Reshaping a nanobody against a PadR family regulator

Our starting design is a nanobody that lies across loops and strands of its target, the regulatory protein PadR, a PadR family transcriptional regulator. It uses all three CDR loops and part of its framework.

Here is the target: MNTISSDVIRGYIDTIILFLLLNGPSYGYAISKEIREKSDDKYVIKETTLYSAFSRMQKNGYIQSYAGQAENGKKRTYYTITDEGRRHYRDKCEEWVLTKDVIERFITEE

And here is the starting nanobody: QWQLVESGGGLVQAGGSLRLSCTASGFTLGNYATAWYRQTAGNEREWVAFILNTGSTYYAKSVKGRFTISRDNAKNTVYLQMNSLKPEDTAVYYCATESEGGGSAPFSHWGQGTPVTVSS

Predicted complex (target, then binder):
């Protein structure tokens, strides 16, 4: 199976992460694994890309972080989506519908 | 081996209060984050509240100020105190805890659920 190009998915990485946070808190490792599983292994996000996205979305007010501790005593950061993050997610969903419509007018399989 | 059992659900009138309990067996609940979720028929589970192993608590906007999550480590139990209940709080309430090994989802161990009905 082919994996999706980083350049192709780059504009929607934040949207994918926000989707996974719509229904409660999560953390980096869980988000990374869920992206792989839900994409049927077509997208495996790099750790650096994932934490860069967290930093950007925190700065933009789309997510908040909370310090926690895993069973083994190691630190674990939990993330939750904000109201602004939910609005951003919805806006990106609308943007995708438009993007798909525009692009499909120029891509043919014949 | 790891089990979570919710209890305390029932029928209550709007404006009333109810306290849910989630008791763990086979593991120490206080070592993990614990969440309450709720689900109405035909819908996905909705996050309600979250308590970290450190004791810090967080709430969904819809319940903030009305619900309180707490933990009693001696009883290996997490509670959800629900005050000022509204008909839209009617749901099956589930407790969940994160997996020991960090599975593919943030919460991997779930109880059976306890139903709560809030009548007008």
């Amino acid at each position: 199976m082919n994996t999706i190009s980083s350049d192709v998915i780059r504009g929607y990485i934040d949207t994918i992460i926000l989707f996974l946070l719509l229904n409660g808190p999560s953390y980096g490792y869980a988000i990374s694994k869920e992206i792989r599983e839900k994409s049927d292994d077509k997208y495996v996000i790099k750790e650096t890309t994932l934490y860069s996205a967290f930093s950007r979305m925190q700065k933009n007010g789309y997510i908040q972080s909370y310090a926690g501790q895993a069973e083994n005593g190691k630190k674990r950061t939990y993330y939750t989506i904000t109201d602004e993050g939910r609005r951003h997610y919805r806006d990106k969903c609308e943007e995708w519908v438009l993007t798909k419509d525009v692009i499909e007018r120029f891509i043919t399989e014949e | 081996q790891w089990q979570l059992v919710e209890s305390g659900g029932g029928l209550v009138q709007a404006g009333g209060s109810l306290r849910l309990s989630c008791t763990a067996s086979g593991f120490t609940l206080g070592n993990y984050a614990t969440a309450w979720y709720r689900q109405t028929a035909g819908n996905e589970r909705e996050w309600v509240a979250f308590i970290l192993n450190t004791g810090s608590t967080y709430y969904a906007k819809s319940v903030k100020g009305r619900f309180t999550i707490s933990r009693d480590n001696a009883k290996n139990t997490v509670y959800l105190q629900m005050n000022s209940l509204k008909p839209e709080d009617t749901a099956v309430y589930y407790c969940a805890t994160e997996s020991e090994g960090g599975g593919s989802a943030p919460f991997s161990h779930w109880g059976q659920g306890t139903p709560v009905t809030v009548s007008s």

Every structure and outcome we discuss is a computer prediction, with no binding measured in the laboratory. Numbering runs sequentially along each chain, without an antibody scheme.

The nanobody's framework meets the target loop from Asn23 to Pro25. CDR2 rests against target Tyr66, Gln69 and Tyr78, while CDR3 reaches target Tyr27 and Arg76. Each round makes changes to the nanobody, working from the running best, and we carry them forward only if the variant ranks higher.

We begin with N53S and E100D. Asn53 hydrogen-bonds to the backbone of target Gln69, and Glu100 lies against target Glu71, a like charge. The variant ranks about the same, so we keep the start. Serine only grazes Gln69, and aspartate has no lasting contact. Perhaps relief from repulsion offsets the lost bond, or perhaps neither matters much.

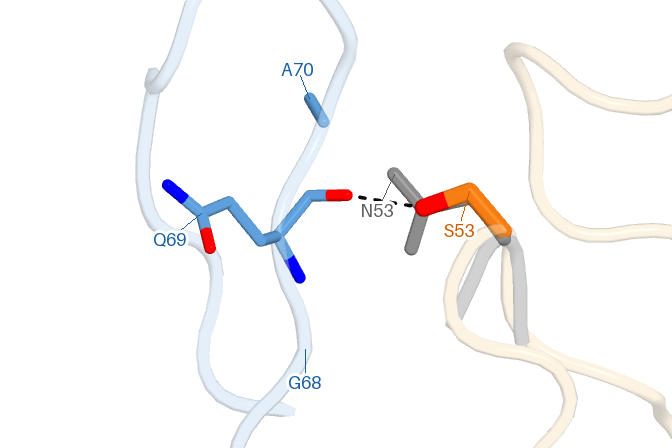
N53S, with the old side chain gray, the new one orange, and target Gly68, Gln69 and Ala70 blue. Dashes in these pictures mark polar contacts in a single prediction; only those that persist from model to model count as bonds in the text.

Round two pairs N53S, again opposite target Gln69, with P106G. Pro106, in CDR3, rests on target Ser26 and Tyr27. This ranks lower. No reliable pose emerges, but since the serine was tolerated before, suspicion falls on glycine, which lacks proline's ring and rigidity.

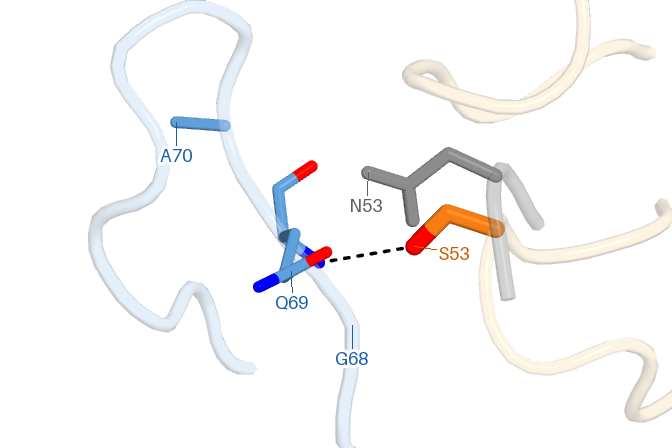
N53S beside target Gly68, Gln69 and Ala70.

Round three tries E98W and G102F in CDR3. Glu98 forms a salt bridge with target Arg76 and a hydrogen bond with target Tyr78, while Gly102 brushes target Tyr27 and Tyr29. The design ranks far lower, and its placement is uncertain. Losing the charge pair, adding two bulky rings, or both could be responsible.

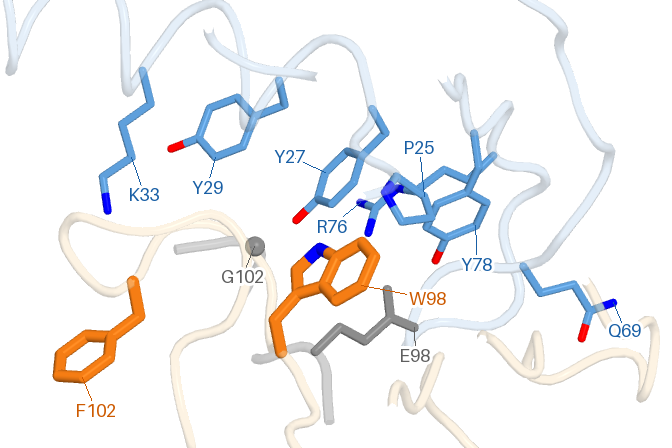
E98W and G102F with target residues including Tyr27, Tyr29, Arg76 and Tyr78.

Next come E100Y and P106N, replacing the glutamate beside target Glu71 and the proline on target Ser26 and Tyr27. The pair ranks lower. We have no trustworthy contacts to read, though removing the proline is again a plausible cause.

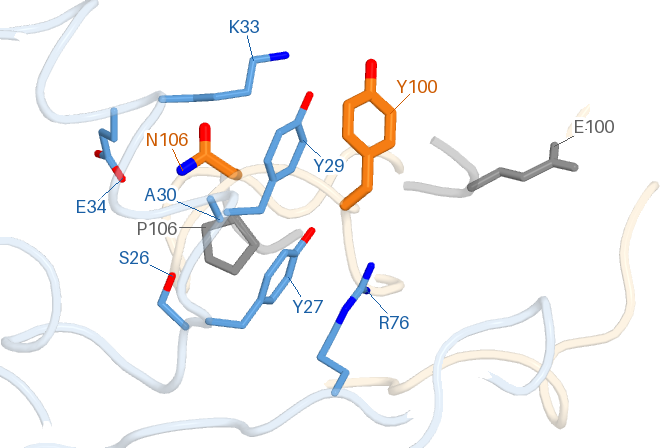
P106N and E100Y, laid onto the earlier design's pose, with target Ser26, Tyr27 and Arg76.

Round five brings Y58V and S99K. Tyr58, in CDR2, leans on target Tyr66, and Ser99, in CDR3, has no regular partner. This variant ranks higher and becomes the running best. Valine still meets Tyr66, and lysine finds no steady contact. Elsewhere, binder Ser104 gains target Glu34, while binder Phe50 leaves target Tyr78. A large ring seems unnecessary at 58, but we cannot divide the credit.

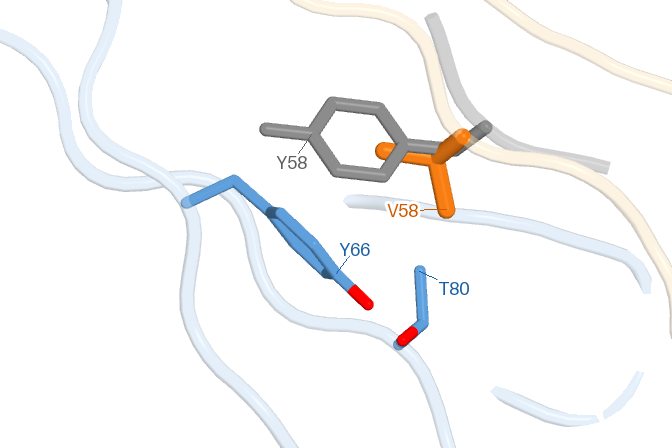
Y58V beside target Tyr66 and Thr80.

On this new background, round six repeats N53S and P106G, at the contacts with target Gln69 and with target Ser26 and Tyr27. It ranks lower. Serine keeps the backbone hydrogen bond, whereas glycine only skims its patch, and binder Ser104 loses a hydrogen bond to target Glu37. That suggests proline both fills space and steadies CDR3.

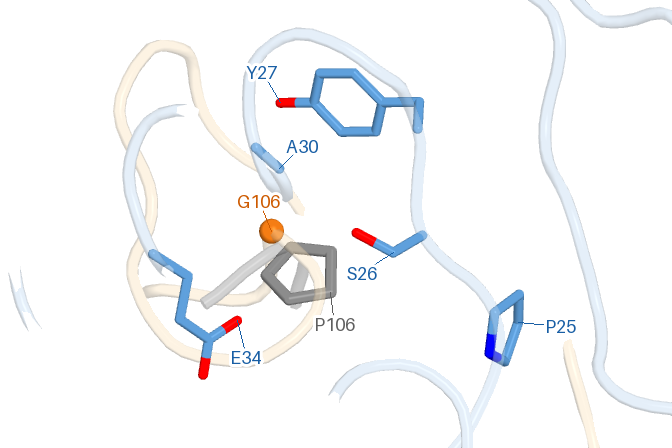
P106G near target Ser26, Tyr27 and Ala30.

Round seven stays within CDR2, with N53H opposite target Gln69 and V58T on target Tyr66. The result ranks lower. Histidine preserves the backbone bond and adds target Gly68, but threonine hardly reaches target Tyr66 or Thr80. Meanwhile target Glu71 trades a hydrogen bond from binder Tyr32 for a salt bridge with binder Lys99. Looser contact at 58 is one possible cost.

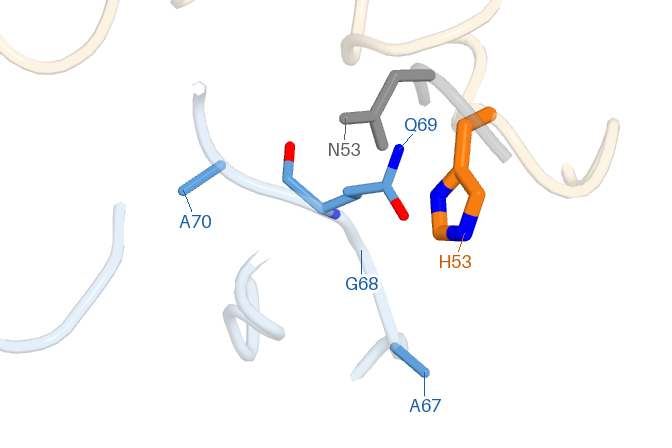
N53H alongside target Ala67 through Ala70.

Now consider E98M and G101Y. Glu98 here hydrogen-bonds to target Tyr27 and Tyr78 and pairs with target Arg76, while Gly101 has no stable contact. This design ranks lower. Methionine settles against target Pro25, Tyr27 and Tyr78, and the new tyrosine finds no steady partner. Hydrophobic contact apparently cannot replace the carboxylate's polar network.

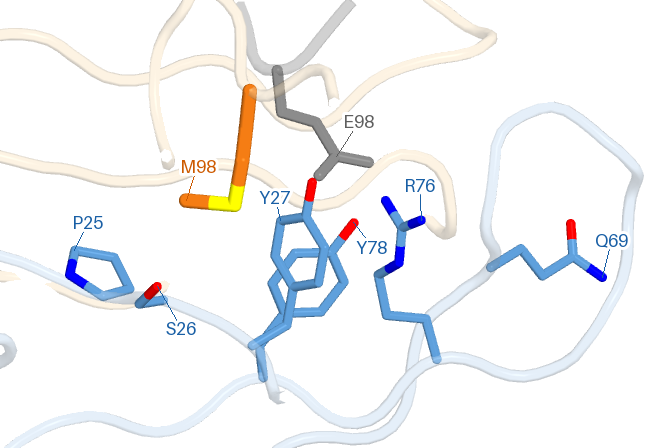
E98M among target Pro25, Tyr27, Arg76 and Tyr78.

Round nine makes Y32H and A105G. Tyr32, in CDR1, touches and hydrogen-bonds to target Glu71, and Ala105, in CDR3, grazes target Glu34. The variant ranks higher, and we carry both forward. Histidine stays against Glu71 without the hydrogen bond, and glycine makes only glancing contact. The benefit may be indirect: binder Glu100 now forms a salt bridge with target Arg76, binder Phe50 regains target Tyr78, and the backbone of binder Trp47 bonds to target Asn23.

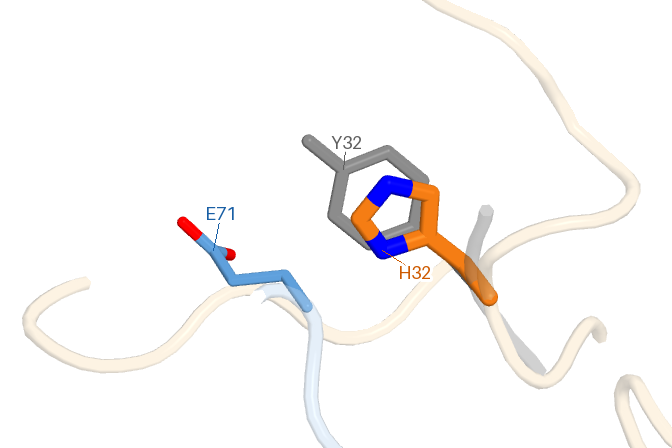
Y32H beside target Glu71.

In round ten we have S104Y and P106S. Ser104 lightly touches target Glu37, and Pro106 still sits on target Ser26 and Tyr27. This ranks far lower. Tyrosine reaches target Glu34, but the serine at 106 merely brushes target Ala30. The added helix contact seems a poor exchange for the proline's seat.

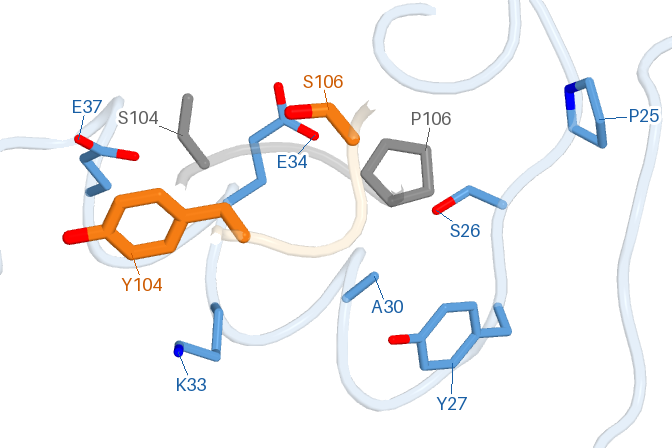
P106S and S104Y with target Ser26, Tyr27, Ala30, Glu34 and Glu37.

Round eleven combines N53D, at the bond to target Gln69, with G105A, where glycine skims target Ala30 and Glu34. The ranking is essentially unchanged, and the running best stands. Aspartate keeps the bond and adds target Gly68, alanine rests on Ala30, and binder Glu100 loses its salt bridge. Small gains and losses may cancel.

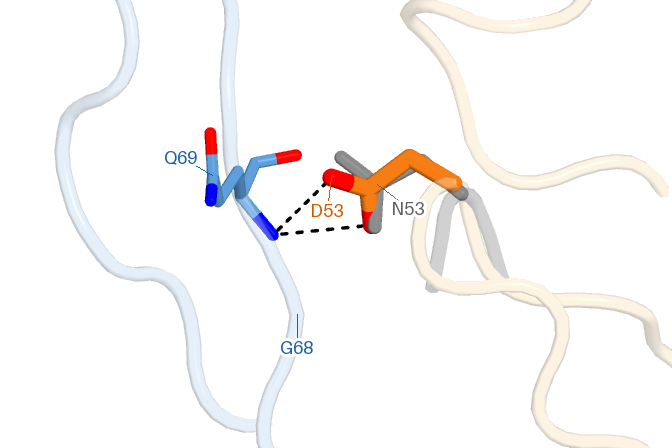
N53D next to target Gly68 and Gln69.

Round twelve tries F50Y and T54N in CDR2. Phe50 lies against target Pro25 and Tyr78, and Thr54 hydrogen-bonds to the backbone of target Ala67. The pair ranks far lower. Both new residues keep those contacts, so the local picture does not explain it. Farther away, binder Gly103 loses its backbone bond to target Lys33 and binder Phe107 leaves target Pro25, hinting that CDR3 shifts.

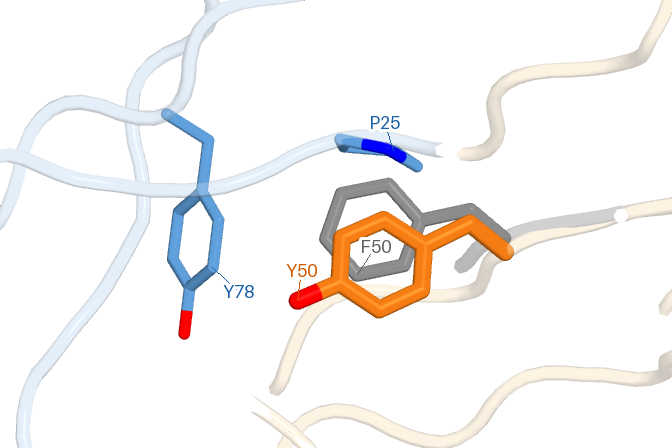
F50Y with target Pro25 and Tyr78.

Then we have F50P and L52V. Phe50 covers target Pro25 and Tyr78, and Leu52 spans target Tyr66 and Tyr78. The variant ranks far lower, with no dependable pose. Both changes shrink the hydrophobic surface, and proline may also distort the strand that carries it.

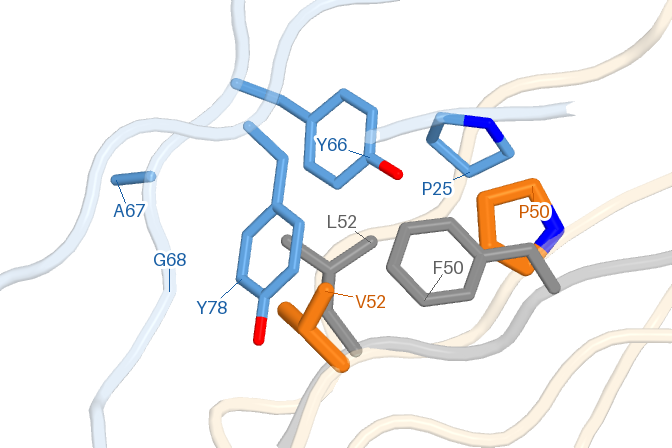
L52V and F50P with target Pro25, Tyr66 and Tyr78.

Round fourteen introduces T54S, at the bond to target Ala67, and G105N, close to target Ala30 and Glu34. It ranks lower. Serine loses the hydrogen bond, and asparagine has no lasting contact. The binder's backbone bonds to target Asn23 and Lys33 also disappear. Threonine's methyl group may help aim its hydroxyl, though either change could unsettle the fit.

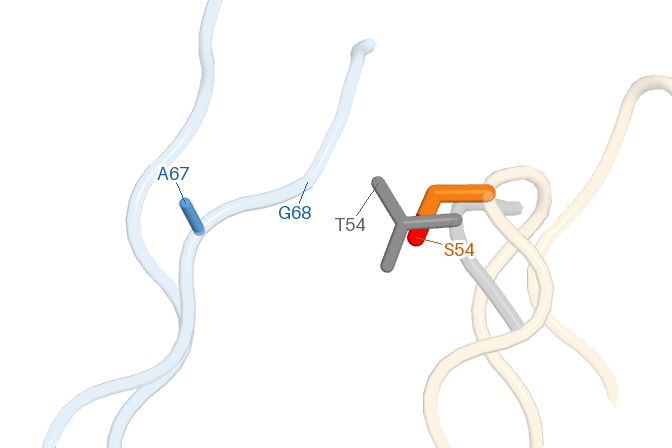
T54S beside target Ala67 and Gly68.

Round fifteen makes L52F, on target Tyr66 and Tyr78, and P106L, on target Ser26 and Tyr27. This one ranks far lower. Phenylalanine keeps both its tyrosines and adds target Pro25, which binder Phe107 no longer touches. Leucine at 106 retains only Tyr27. Crowding near Pro25 may compound the loss of the binder's proline.

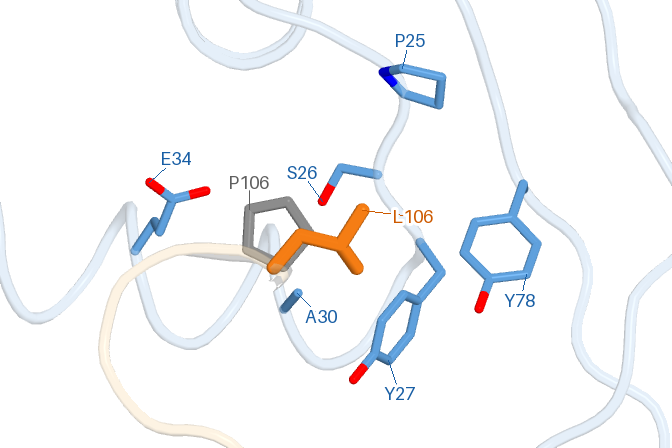
P106L near target Pro25, Ser26 and Tyr27.

Round sixteen puts two aspartates into CDR2, G55D and V58D. Gly55 has no steady partner, and Val58 rests on target Tyr66. The design ranks higher and takes over as the running best. Asp58 stays against Tyr66 and hydrogen-bonds to both it and target Thr80, while Asp55 makes no regular contact. Binder Phe50 moves from target Tyr78 to those same residues, and binder Ser56 also meets Tyr66. A carboxylate suits neighboring hydroxyls, making Asp58 the likelier contributor, although it is not tested alone.

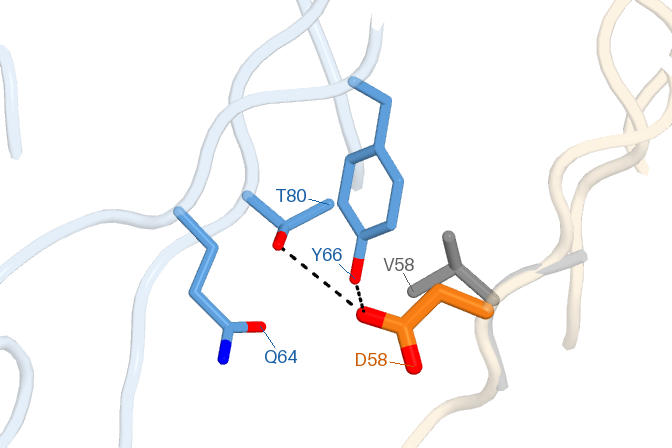
V58D with target Gln64, Tyr66 and Thr80.

Round seventeen tests N53Q, at the backbone of target Gln69, and P106W, over target Ser26 and Tyr27. It ranks lower. Glutamine preserves the existing contacts. Tryptophan bonds to the backbone of target Pro25 and lies against target Pro25, Ser26 and Tyr78, but gives up Tyr27, and binder Phe107 loses Pro25. Even a well-connected replacement seems unable to do proline's job.

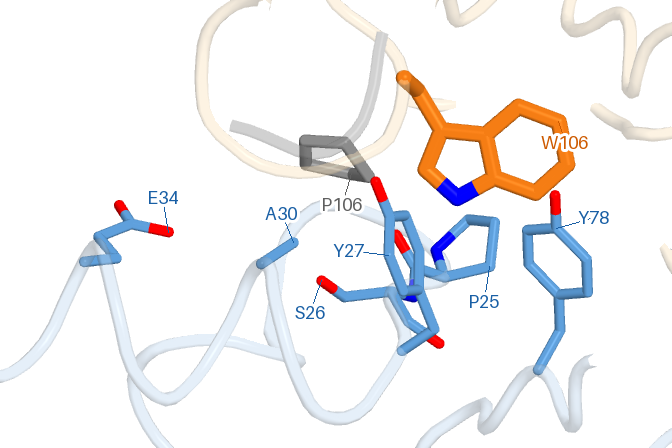
P106W among target Pro25, Ser26, Tyr27 and Tyr78.

Round eighteen makes F50W and G105K. Phe50 now touches target Pro25, Tyr66 and Thr80, and Gly105 grazes target Ala30 and Glu34. The variant ranks far lower. Tryptophan adds target Tyr78, and lysine finds no stable partner. Binder Leu52 and Ser56 both come off Tyr66, and binder Trp47 no longer rests against target Asn23, so the larger ring may be displacing its neighbors.

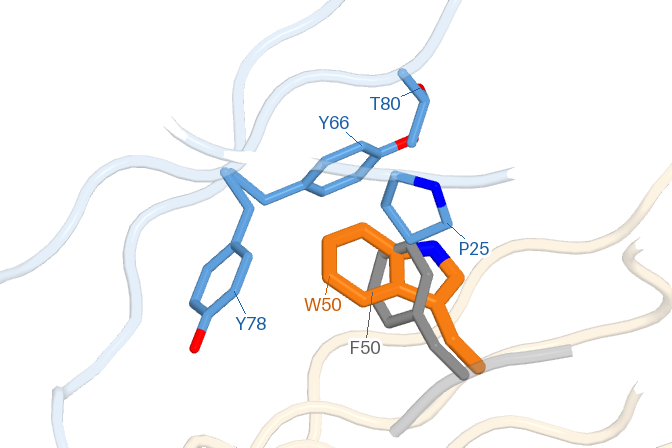
F50W with target Pro25, Tyr66, Tyr78 and Thr80.

The best design overall comes from round sixteen. It carries Y32H, G55D, Y58D, S99K and A105G, ranks far higher than the start, and has a confidently predicted interface.

Here is its sequence: QWQLVESGGGLVQAGGSLRLSCTASGFTLGNHATAWYRQTAGNEREWVAFILNTDSTDYAKSVKGRFTISRDNAKNTVYLQMNSLKPEDTAVYYCATEKEGGGSGPFSHWGQGTPVTVSS

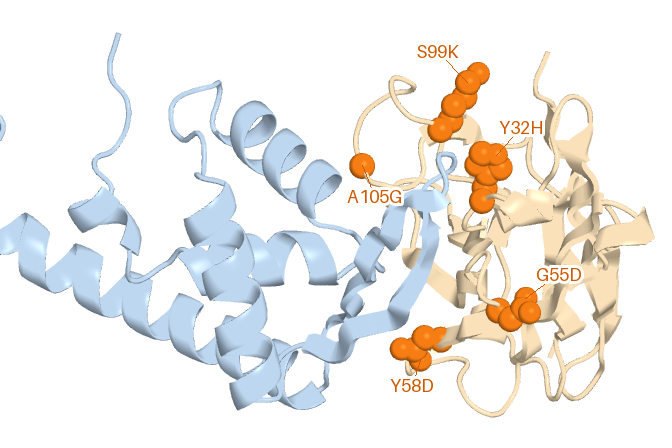
The whole final complex, with the target pale blue, the binder pale orange, and side chains that differ from the start as orange spheres.

So what does this target want? Bearing in mind that the changes come in pairs, the predictions favor a hydrophobic center of moderate size, with binder Phe50 and Leu52 covering target Pro25, Tyr66 and Tyr78, supported by binder Trp47 and Phe107. Beside it they favor proline at 106, on target Ser26 and Tyr27, since every variant replacing it ranks lower.

Around that center, they favor well-matched polar groups: binder Glu98 for target Arg76 and Tyr78, binder Asp58 for the hydroxyls of target Tyr66 and Thr80, and binder Thr54 for the backbone of target Ala67. Binder position 53 appears more forgiving, histidine is accommodated at 32, and 105 does best as glycine or alanine.

The predictions argue against resizing the side chains at 50 and 52, exchanging the charge at 98 for hydrophobic bulk, or giving up the proline at 106. Here, a larger side chain that gains a contact of its own often comes with its neighbors losing theirs.